Target, a cell surface hydrolase from Leuconostoc carnosum: MYYQMNHGSNDKLPKLEKQVNLAGHFDGIIGLDDKVNRNYFLKTGAPRYQNDSFRDLYQHRNNYPKKQVDILNIYGNLDDGTNSDGRVSNVSSRSLKYILQDRYHSYREIEIHGAMGQ

Starting design, a 94-residue minibinder: MSKRYLHKKVAQLIALIEKIAEILGEVASRTIYTDGDDYQIPYYTKDSLIQININAFPVPDDKIADEIVRLIREVIWDSKVLKAARKKRRRRRR

Computed backbone of the complex, before any changes:
Amino acid sequence: MYYQMNHGSNDKLPKLEKQVNLAGHFDGIIGLDDKVNRNYFLKTGAPRYQNDSFRDLYQHRNNYPKKQVDILNIYGNLDDGTNSDGRVSNVSSRSLKYILQDRYHSYREIEIHGAMGQ
Amino acid sequence: MSKRYLHKKVAQLIALIEKIAEILGEVASRTIYTDGDDYQIPYYTKDSLIQININAFPVPDDKIADEIVRLIREVIWDSKVLKAARKKRRRRRR
């Protein structure tokens, strides 16, 4: 994803057709960003607080291959009131949808509930 | 952080994906492992790419790990990458 966002489409490289993210963080992680635990989505779909990584990806969103990629975005929720998997907030993982706008061909996200695995 | 941090079923998922990529030949080994928990898995031909990114992800049990594997398989099965892998396997059997 970051290569596509930074360099744009290139006819000499393999074309991205499927992208799967497990616990991706697109707007911070717990312990490194002081607003991660307080974040939420505005009515526009944007996260209220946006870190440098979010802004960089959003700025380059038009480099993502237009209507080409099927995205599966899987994230975890401990169901402990933090709305996170213990490291990555749900807002951070789910921000991918807003960052890419309508550039993807299809988008599916799945929340996995439960205690941490061992 | 220990090597066993990754849940067994997620490790089995990575191994399955790597085995599928081995059918595609030498292009399957571009996995980038970063310190800690990030795992980036590209599978490609000259023309097409599947990118699977796994960050540190607590999977609480085998049932959830099986669901994750099922979801990933469902999305990638019709890809040009895996279609090419299936054709290559049929030629080897001939």
């Amino acid at each position: 994803m970051y290569y596509q966002m930074n360099h744009g489409s290139n006819d000499k490289l393999p074309k991205l057709e499927k992208q799967v993210n497990l616990a991706g963080h697109f707007d911070g992680i717990i312990g490194l960003d002081d607003k991660v635990n307080r974040n939420y989505f505005l009515k526009t779909g944007a996260p209220r607080y946006q870190n440098d990584s979010f802004r960089d990806l959003y700025q380059h969103r038009n480099n993502y291959p237009k209507k080409q990629v099927d995205i599966l975005n899987i994230y975890g929720n401990l169901d402990d009131g933090t709305n996170s998997d213990g490291r990555v907030s749900n807002v951070s993982s789910r921000s991918l949808k807003y960052i890419l706008q309508d550039r993807y061909h299809s988008y599916r996200e799945i929340e996995i509930h439960g205690a941490m695995g061992q | 952080m220990s090597k066993r941090y990754l849940h067994k079923k997620v490790a089995q998922l990575i191994a399955l994906i790597e085995k599928i990529a081995e059918i595609l030949g030498e292009v399957a080994s571009r996995t980038i492992y970063t310190d800690g928990d990030d795992y980036q898995i590209p599978y490609y031909t000259k023309d097409s790419l599947i990118q699977i990114n796994i960050n540190a992800f607590p999977v609480p049990d085998d049932k959830i790990a099986d669901e994750i594997v099922r979801l990933i398989r469902e999305v990638i099965w019709d890809s040009k990458v895996l279609k090419a892998a299936r054709k290559k396997r049929r030629r080897r059997r001939r």

The site centres on an exposed strand of the target, K18 to L22. The binder's third strand, positions 49 to 55, pairs with this stretch and the loop before it through backbone hydrogen bonds. The binder's second helix covers a neighbouring, largely hydrophobic patch that includes target V20, L22, L72, I74, I110 and I112.

Nothing here is measured: every structure and outcome is computed. All swaps are in the binder, and each variant is built on and compared with the running best, initially the starting design.

Is the pair P60V and I76R expected to enhance or reduce affinity?

Prediction: Expected to reduce it greatly. Loop position 60 loses its faint contact with target M116. Helix position 76, formerly grazing target K18 and V20, now makes a hydrogen bond involving backbone with target R108. The binder settles differently, losing contacts with target K15, V20 and I74. A long, charged arginine may fit poorly beside the hydrophobic patch, though either swap could be responsible.

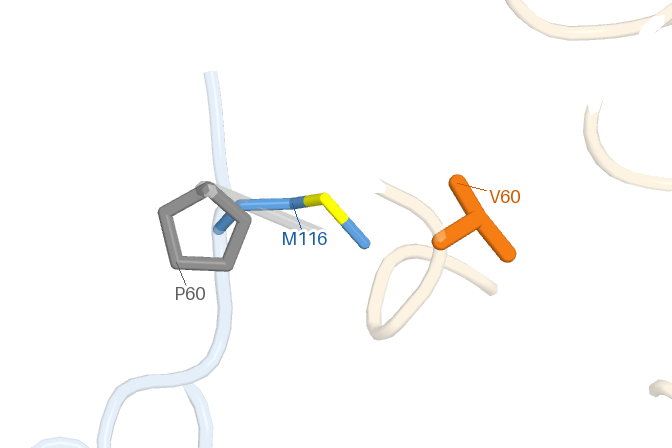
P60V near target M116, with the old binder laid onto the new pose; the old side chain is gray, the new one orange and the target's residues blue. The close-ups each come from a single predicted structure, whose polar contacts are dashed; the description keeps to bonds found in a majority of the models.

With Q51L and N53V, is binding tightened or loosened?

Prediction: Loosened, by the look of it. Both strand positions keep their backbone hydrogen bonds, and the new side chains rest against target Q19 and N21. Elsewhere, binder V75 loses its hydrogen bond to target K18, and binder S79 leaves target E17 and K18. Q19 and N21 are polar, so greasy partners may gain little by covering them.

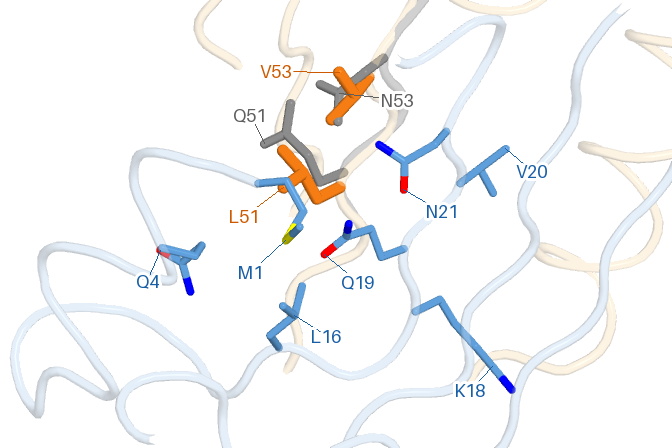
Q51L and N53V beside target Q4 and K18 to N21.

What's the effect of A56N, P60R, L71H and S79E on binding?

Prediction: Positive. In the binder's loop, N56 now grazes target A23 and R87, and R60 grazes A115 as well as M116. Helix residue H71 keeps the leucine's contact with target I110 but not I74, while E79 gives up the serine's contacts. Binder N53 gains a hydrogen bond to target N21, and binder E67 reaches target I112. These mixed changes single out no cause. All four swaps enter the running best.

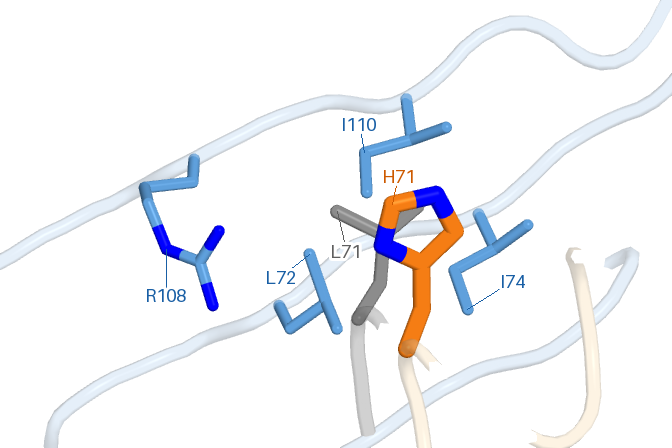
L71H among target L72, I74, R108 and I110.

Do D38N, Y44L, N55I and F57L impair binding?

Prediction: Yes, binding is severely impaired. Neutralising binder D38 removes its salt bridge with target R87. I55 keeps the strand pairing but cannot make asparagine's side-chain hydrogen bond to the backbone of target A23. L57 leaves the phenylalanine's place against target L22, G76 and D85 for A23, M116 and G117, while L44 still meets target P14. The lost polar bonds and aromatic ring are all plausible costs.

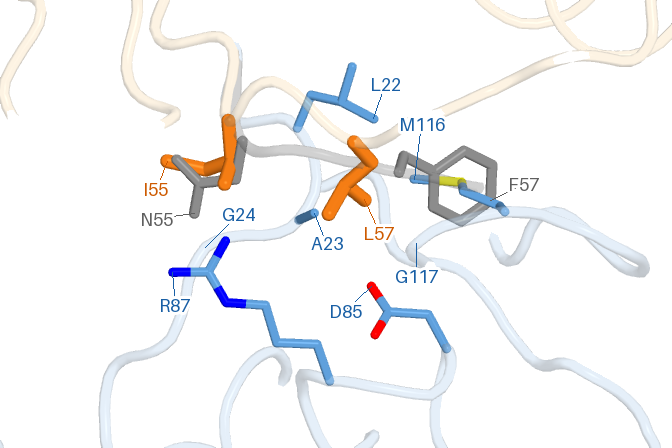
F57L and N55I near target L22, A23, D85, R87 and M116.

Is the combination I50P, R60K and E67D expected to enhance or reduce affinity?

Prediction: Expected to reduce it sharply. No reliable bound arrangement emerges, so the new contacts are unknown. Previously, binder I50 lay against target K18, R60 brushed target A115 and M116, and E67 met target I112. Two swaps are conservative, but proline fits strands badly, making I50P the likeliest cause.

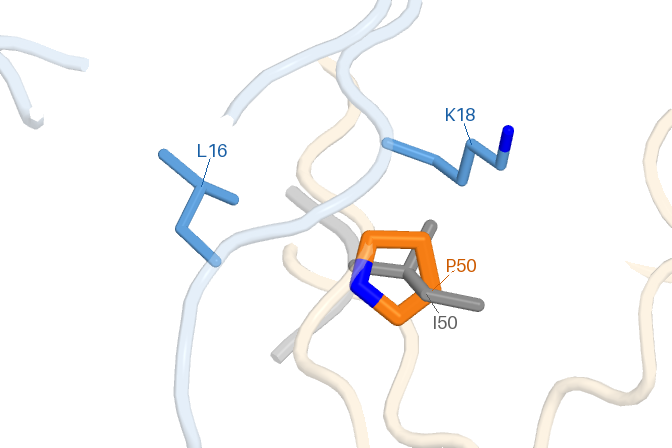
I50P beside target L16 and K18.

With T34Q, Q51P and D78L, is binding tightened or loosened?

Prediction: Much loosened, it appears, and the binder cannot be placed with confidence. Binder loop residues T34 and D78 had no lasting target contact, whereas Q51 hydrogen-bonded to target Q4 and paired with the backbone of K18 and V20. Proline lacks the backbone NH needed for that pairing and probably breaks it.

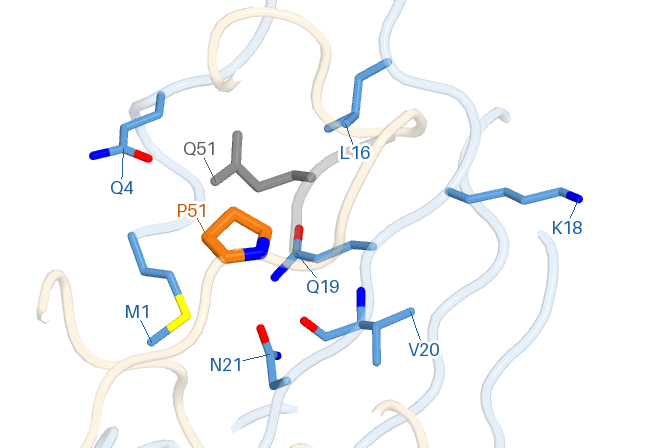
Q51P near target Q4, K18 and V20, with the variant laid onto the earlier design's pose.

How do D47K, I52V and R89A affect binding?

Prediction: Positively. In the pairing strand, V52 sits against target V20, which the isoleucine only skimmed. K47 drops the aspartate's weak contacts with target P14 and K15, and position 89 stays clear of the target. Binder D38 gains a hydrogen bond to target H25, while binder I72 leaves target I74. Valine suits strands and may fit more snugly here, but its share cannot be separated. All three swaps join the running best.

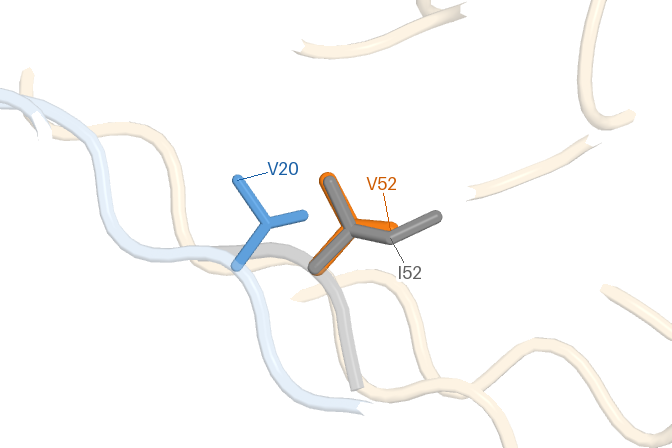
I52V against target V20.

Do N55E and P58Q impair binding?

Prediction: Yes, heavily. E55 keeps its backbone pairing with target L22 and trades the hydrogen bond to target A23 for one to H25 and a salt bridge with R87. Binder D38 loses exactly those two partners. Loop residue Q58 reaches target Q118, replacing proline's light contacts with D85, M116 and G117. The glutamate seems to compete with D38, and losing proline may also relax the loop.

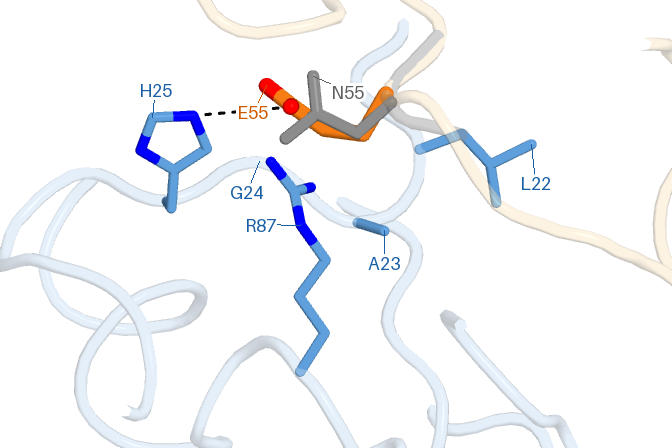
N55E near target A23, H25 and R87.

Is the set Y44K, I50M, F57L and I72L expected to enhance or reduce affinity?

Prediction: Expected to reduce it greatly, with no trustworthy complex to inspect. All four original residues touched the target: Y44 at P14, I50 at K18, F57 at L22, A23 and M116, and I72 at V20. Removing two aromatic rings and reshaping two isoleucines may disturb too much of the fit at once.

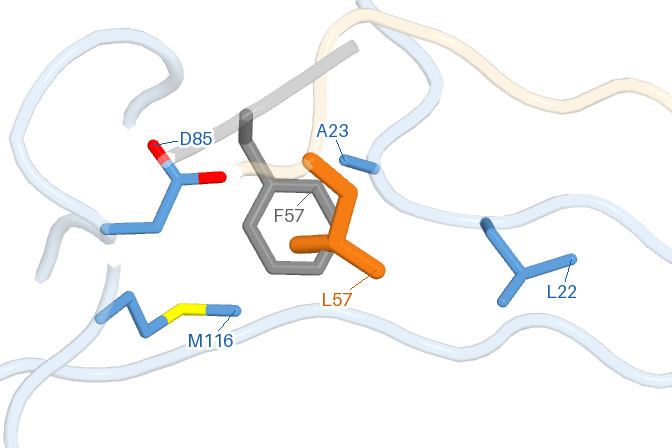
F57L near target L22, A23, D85 and M116.

With I50K, N53H, N55L and I64M, is binding tightened or loosened?

Prediction: Greatly loosened, by all appearances; the binder finds no dependable position. Three swaps fall in the pairing strand. Lysine replaces I50 beside the positive target K18, and the asparagines that hydrogen-bonded to target N21 and A23 are both gone. Helix residue I64 had only skimmed target I112, H113 and A115, so the strand swaps are the stronger suspects.

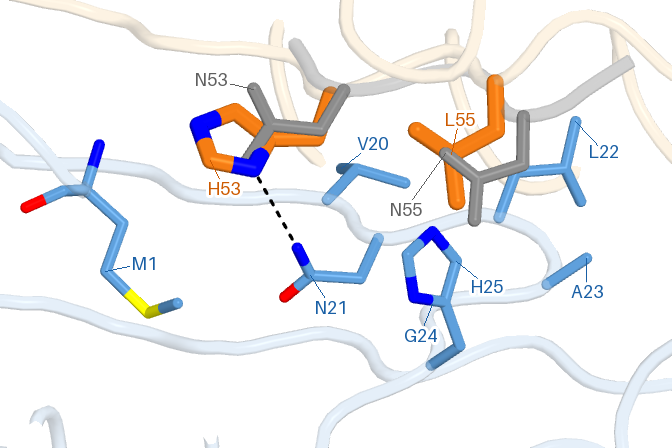
N53H and N55L along target V20 to H25.

What's the effect of S48R and N55E on binding?

Prediction: Strongly negative. Loop residue R48 keeps the serine's contact with target E17 and adds a salt bridge. E55 again exchanges the hydrogen bond to target A23 for one to H25, and binder D38 again loses target H25 and R87. The recurrence suggests that a second acid unsettles this corner, at a cost the new salt bridge does not repay.

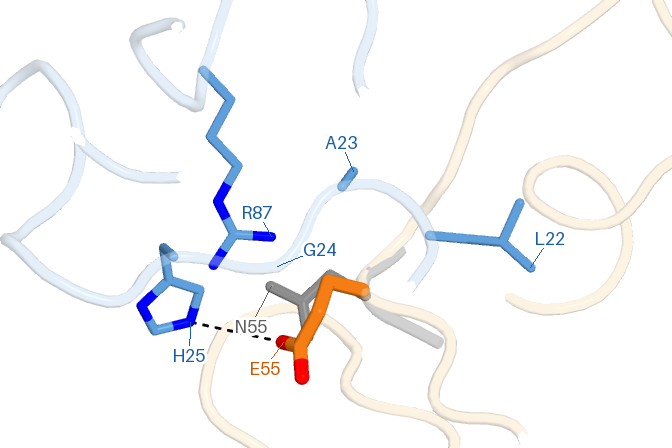
N55E beside target L22 to H25 and R87.

Do Q51P, N55E and P58Q impair binding?

Prediction: Yes, drastically, and no credible bound arrangement remains. The original binder residues 51 and 55 paired with the backbone of target K18, V20 and L22, while P58 lay lightly near target M116. N55E and P58Q without Q51P still gave a defined complex, so the proline at 51 probably causes this further breakdown by interrupting the pairing.

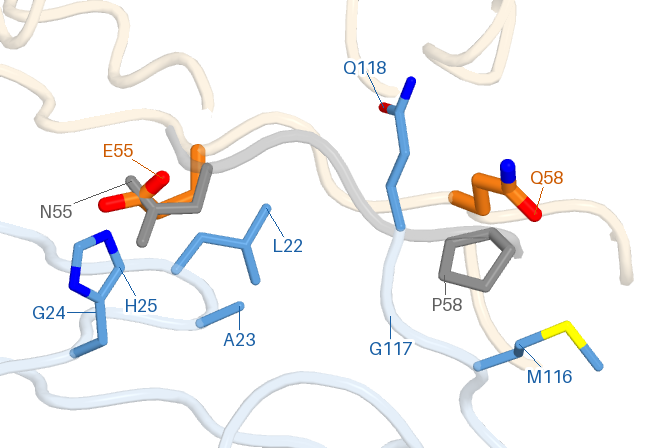
N55E and P58Q near target A23, H25, M116 and Q118.

Is the pair S48R and V75F expected to enhance or reduce affinity?

Prediction: Expected to reduce it. R48 again forms a salt bridge with target E17. On the second helix, F75 keeps the valine's contacts with target K18, V20 and L72 and extends to D70 and I71. Meanwhile, binder Q51 leaves target Q19, and binder N53 loses its hydrogen bond and packing with target N21. Both new side chains add contacts, so their own interactions do not explain the decline.

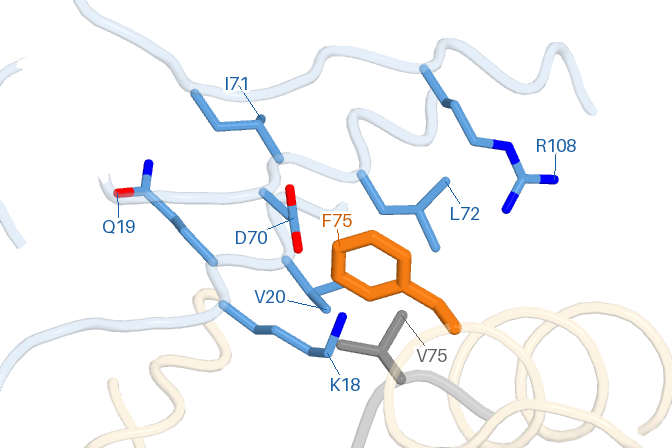
V75F among target K18, V20, D70, I71 and L72.

With H7R and V75F, is binding tightened or loosened?

Prediction: Tightened, by the look of it. Position 7, in the first helix, has no persistent target contact before or after. F75 again spreads across target K18, V20, D70, I71 and L72. Binder R60 gains a backbone hydrogen bond with target G114, and binder I72 regains target I74, although binder D38 loses H25. The ring plausibly fills this patch better than valine. Its opposite results with different partners suggest that S48R hurts, H7R helps indirectly, or both. H7R and V75F pass into the running best.

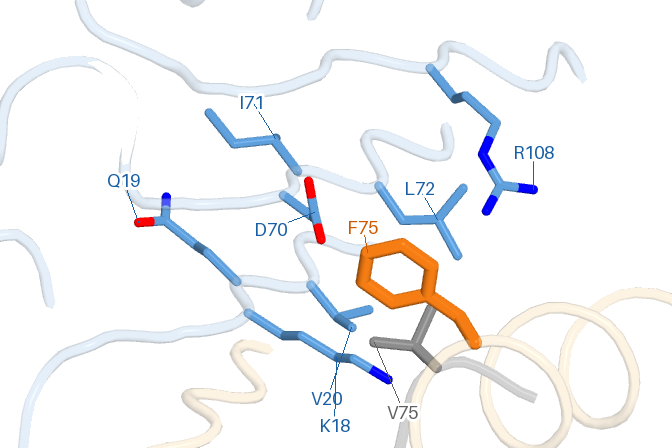
V75F beside target K18, V20 and D70 to L72.

What's the effect of Q51E, V59P, R60D and I76G on binding?

Prediction: Strongly negative. E51 keeps the strand pairing but moves its side-chain hydrogen bond from target Q4 to the backbone of M1. P59 settles against target M116, D60 loses the bond to target G114, and G76 loses the bond to target K18. The binder repositions, with F57 leaving target L22 and A23 and binder D37 replacing D38 at target R87. A stiffer loop and a helix-weakening glycine could both contribute.

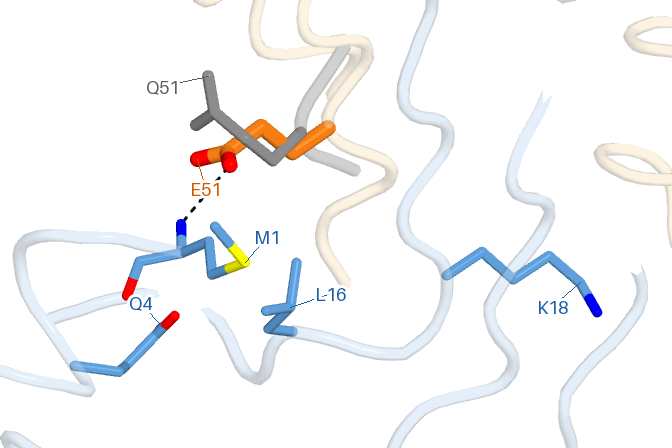
Q51E near target M1, Q4, L16 and K18.

Do L16A, Y44L, N55E and K83R impair binding?

Prediction: Yes, binding is impaired. Binder helix positions 16 and 83 stay away from the target, and L44 still touches target P14. E55 loses the hydrogen bond to target A23, and once more the salt bridge between binder D38 and target R87 disappears. Binder R60 also loses its bond to target G114. This fits the idea that glutamate at 55 interferes with D38, though the other swaps may matter.

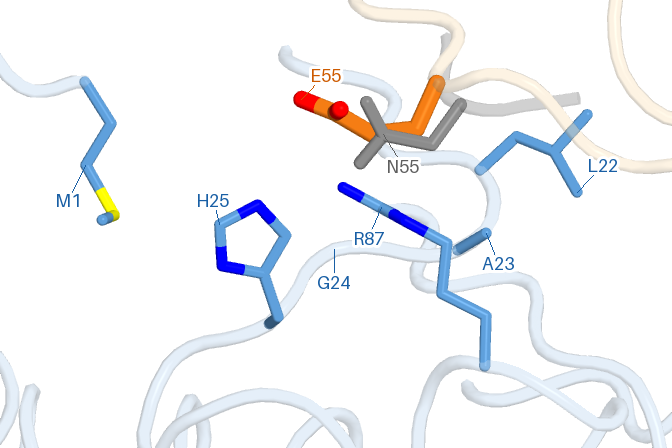
N55E near target L22, A23, H25 and R87.

The overall best is the variant that adds H7R and V75F, also carrying D47K, I52V, A56N, P60R, L71H, S79E and R89A. It is predicted to bind far better than the start, with a confidently modelled interface.

Its sequence: MSKRYLRKKVAQLIALIEKIAEILGEVASRTIYTDGDDYQIPYYTKKSLIQVNINNFPVRDDKIADEIVRHIREFIWDEKVLKAARKKARRRRR

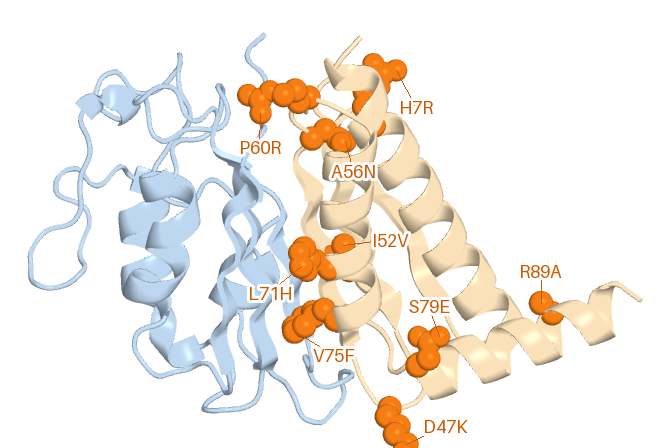
The final complex, with the target pale blue, the binder pale orange and side chains that differ from the start as orange spheres.

For this target, the predictions favor an unbroken binder strand from 49 to 55, paired with the backbone of target K15 to L22. Its hydrophobic residues L49, I50, V52 and I54 meet target L16, K18, V20 and L22. Between them, neutral amides are favored: Q51 near target Q4, N53 near N21, and N55 bonding to A23.

Around the strand, the predictions favor an acid at binder 38 for target R87 and aromatic rings at 44, against target P14, and 57, against target L22 and A23. The binder's loop at 58 to 60 offers backbone bonds to target M116 and G114. On the helix, I68, H71, I72 and F75 cover the hydrophobic patch, with I76 beside target K18.

Most swaps come in groups, so individual verdicts remain inferences. The predictions argue most against proline in the pairing strand and glutamate at 55. They also discourage hydrophobic replacements for the strand's amides, arginine at 48, leucine at 44 or 57, and arginine or glycine at 76.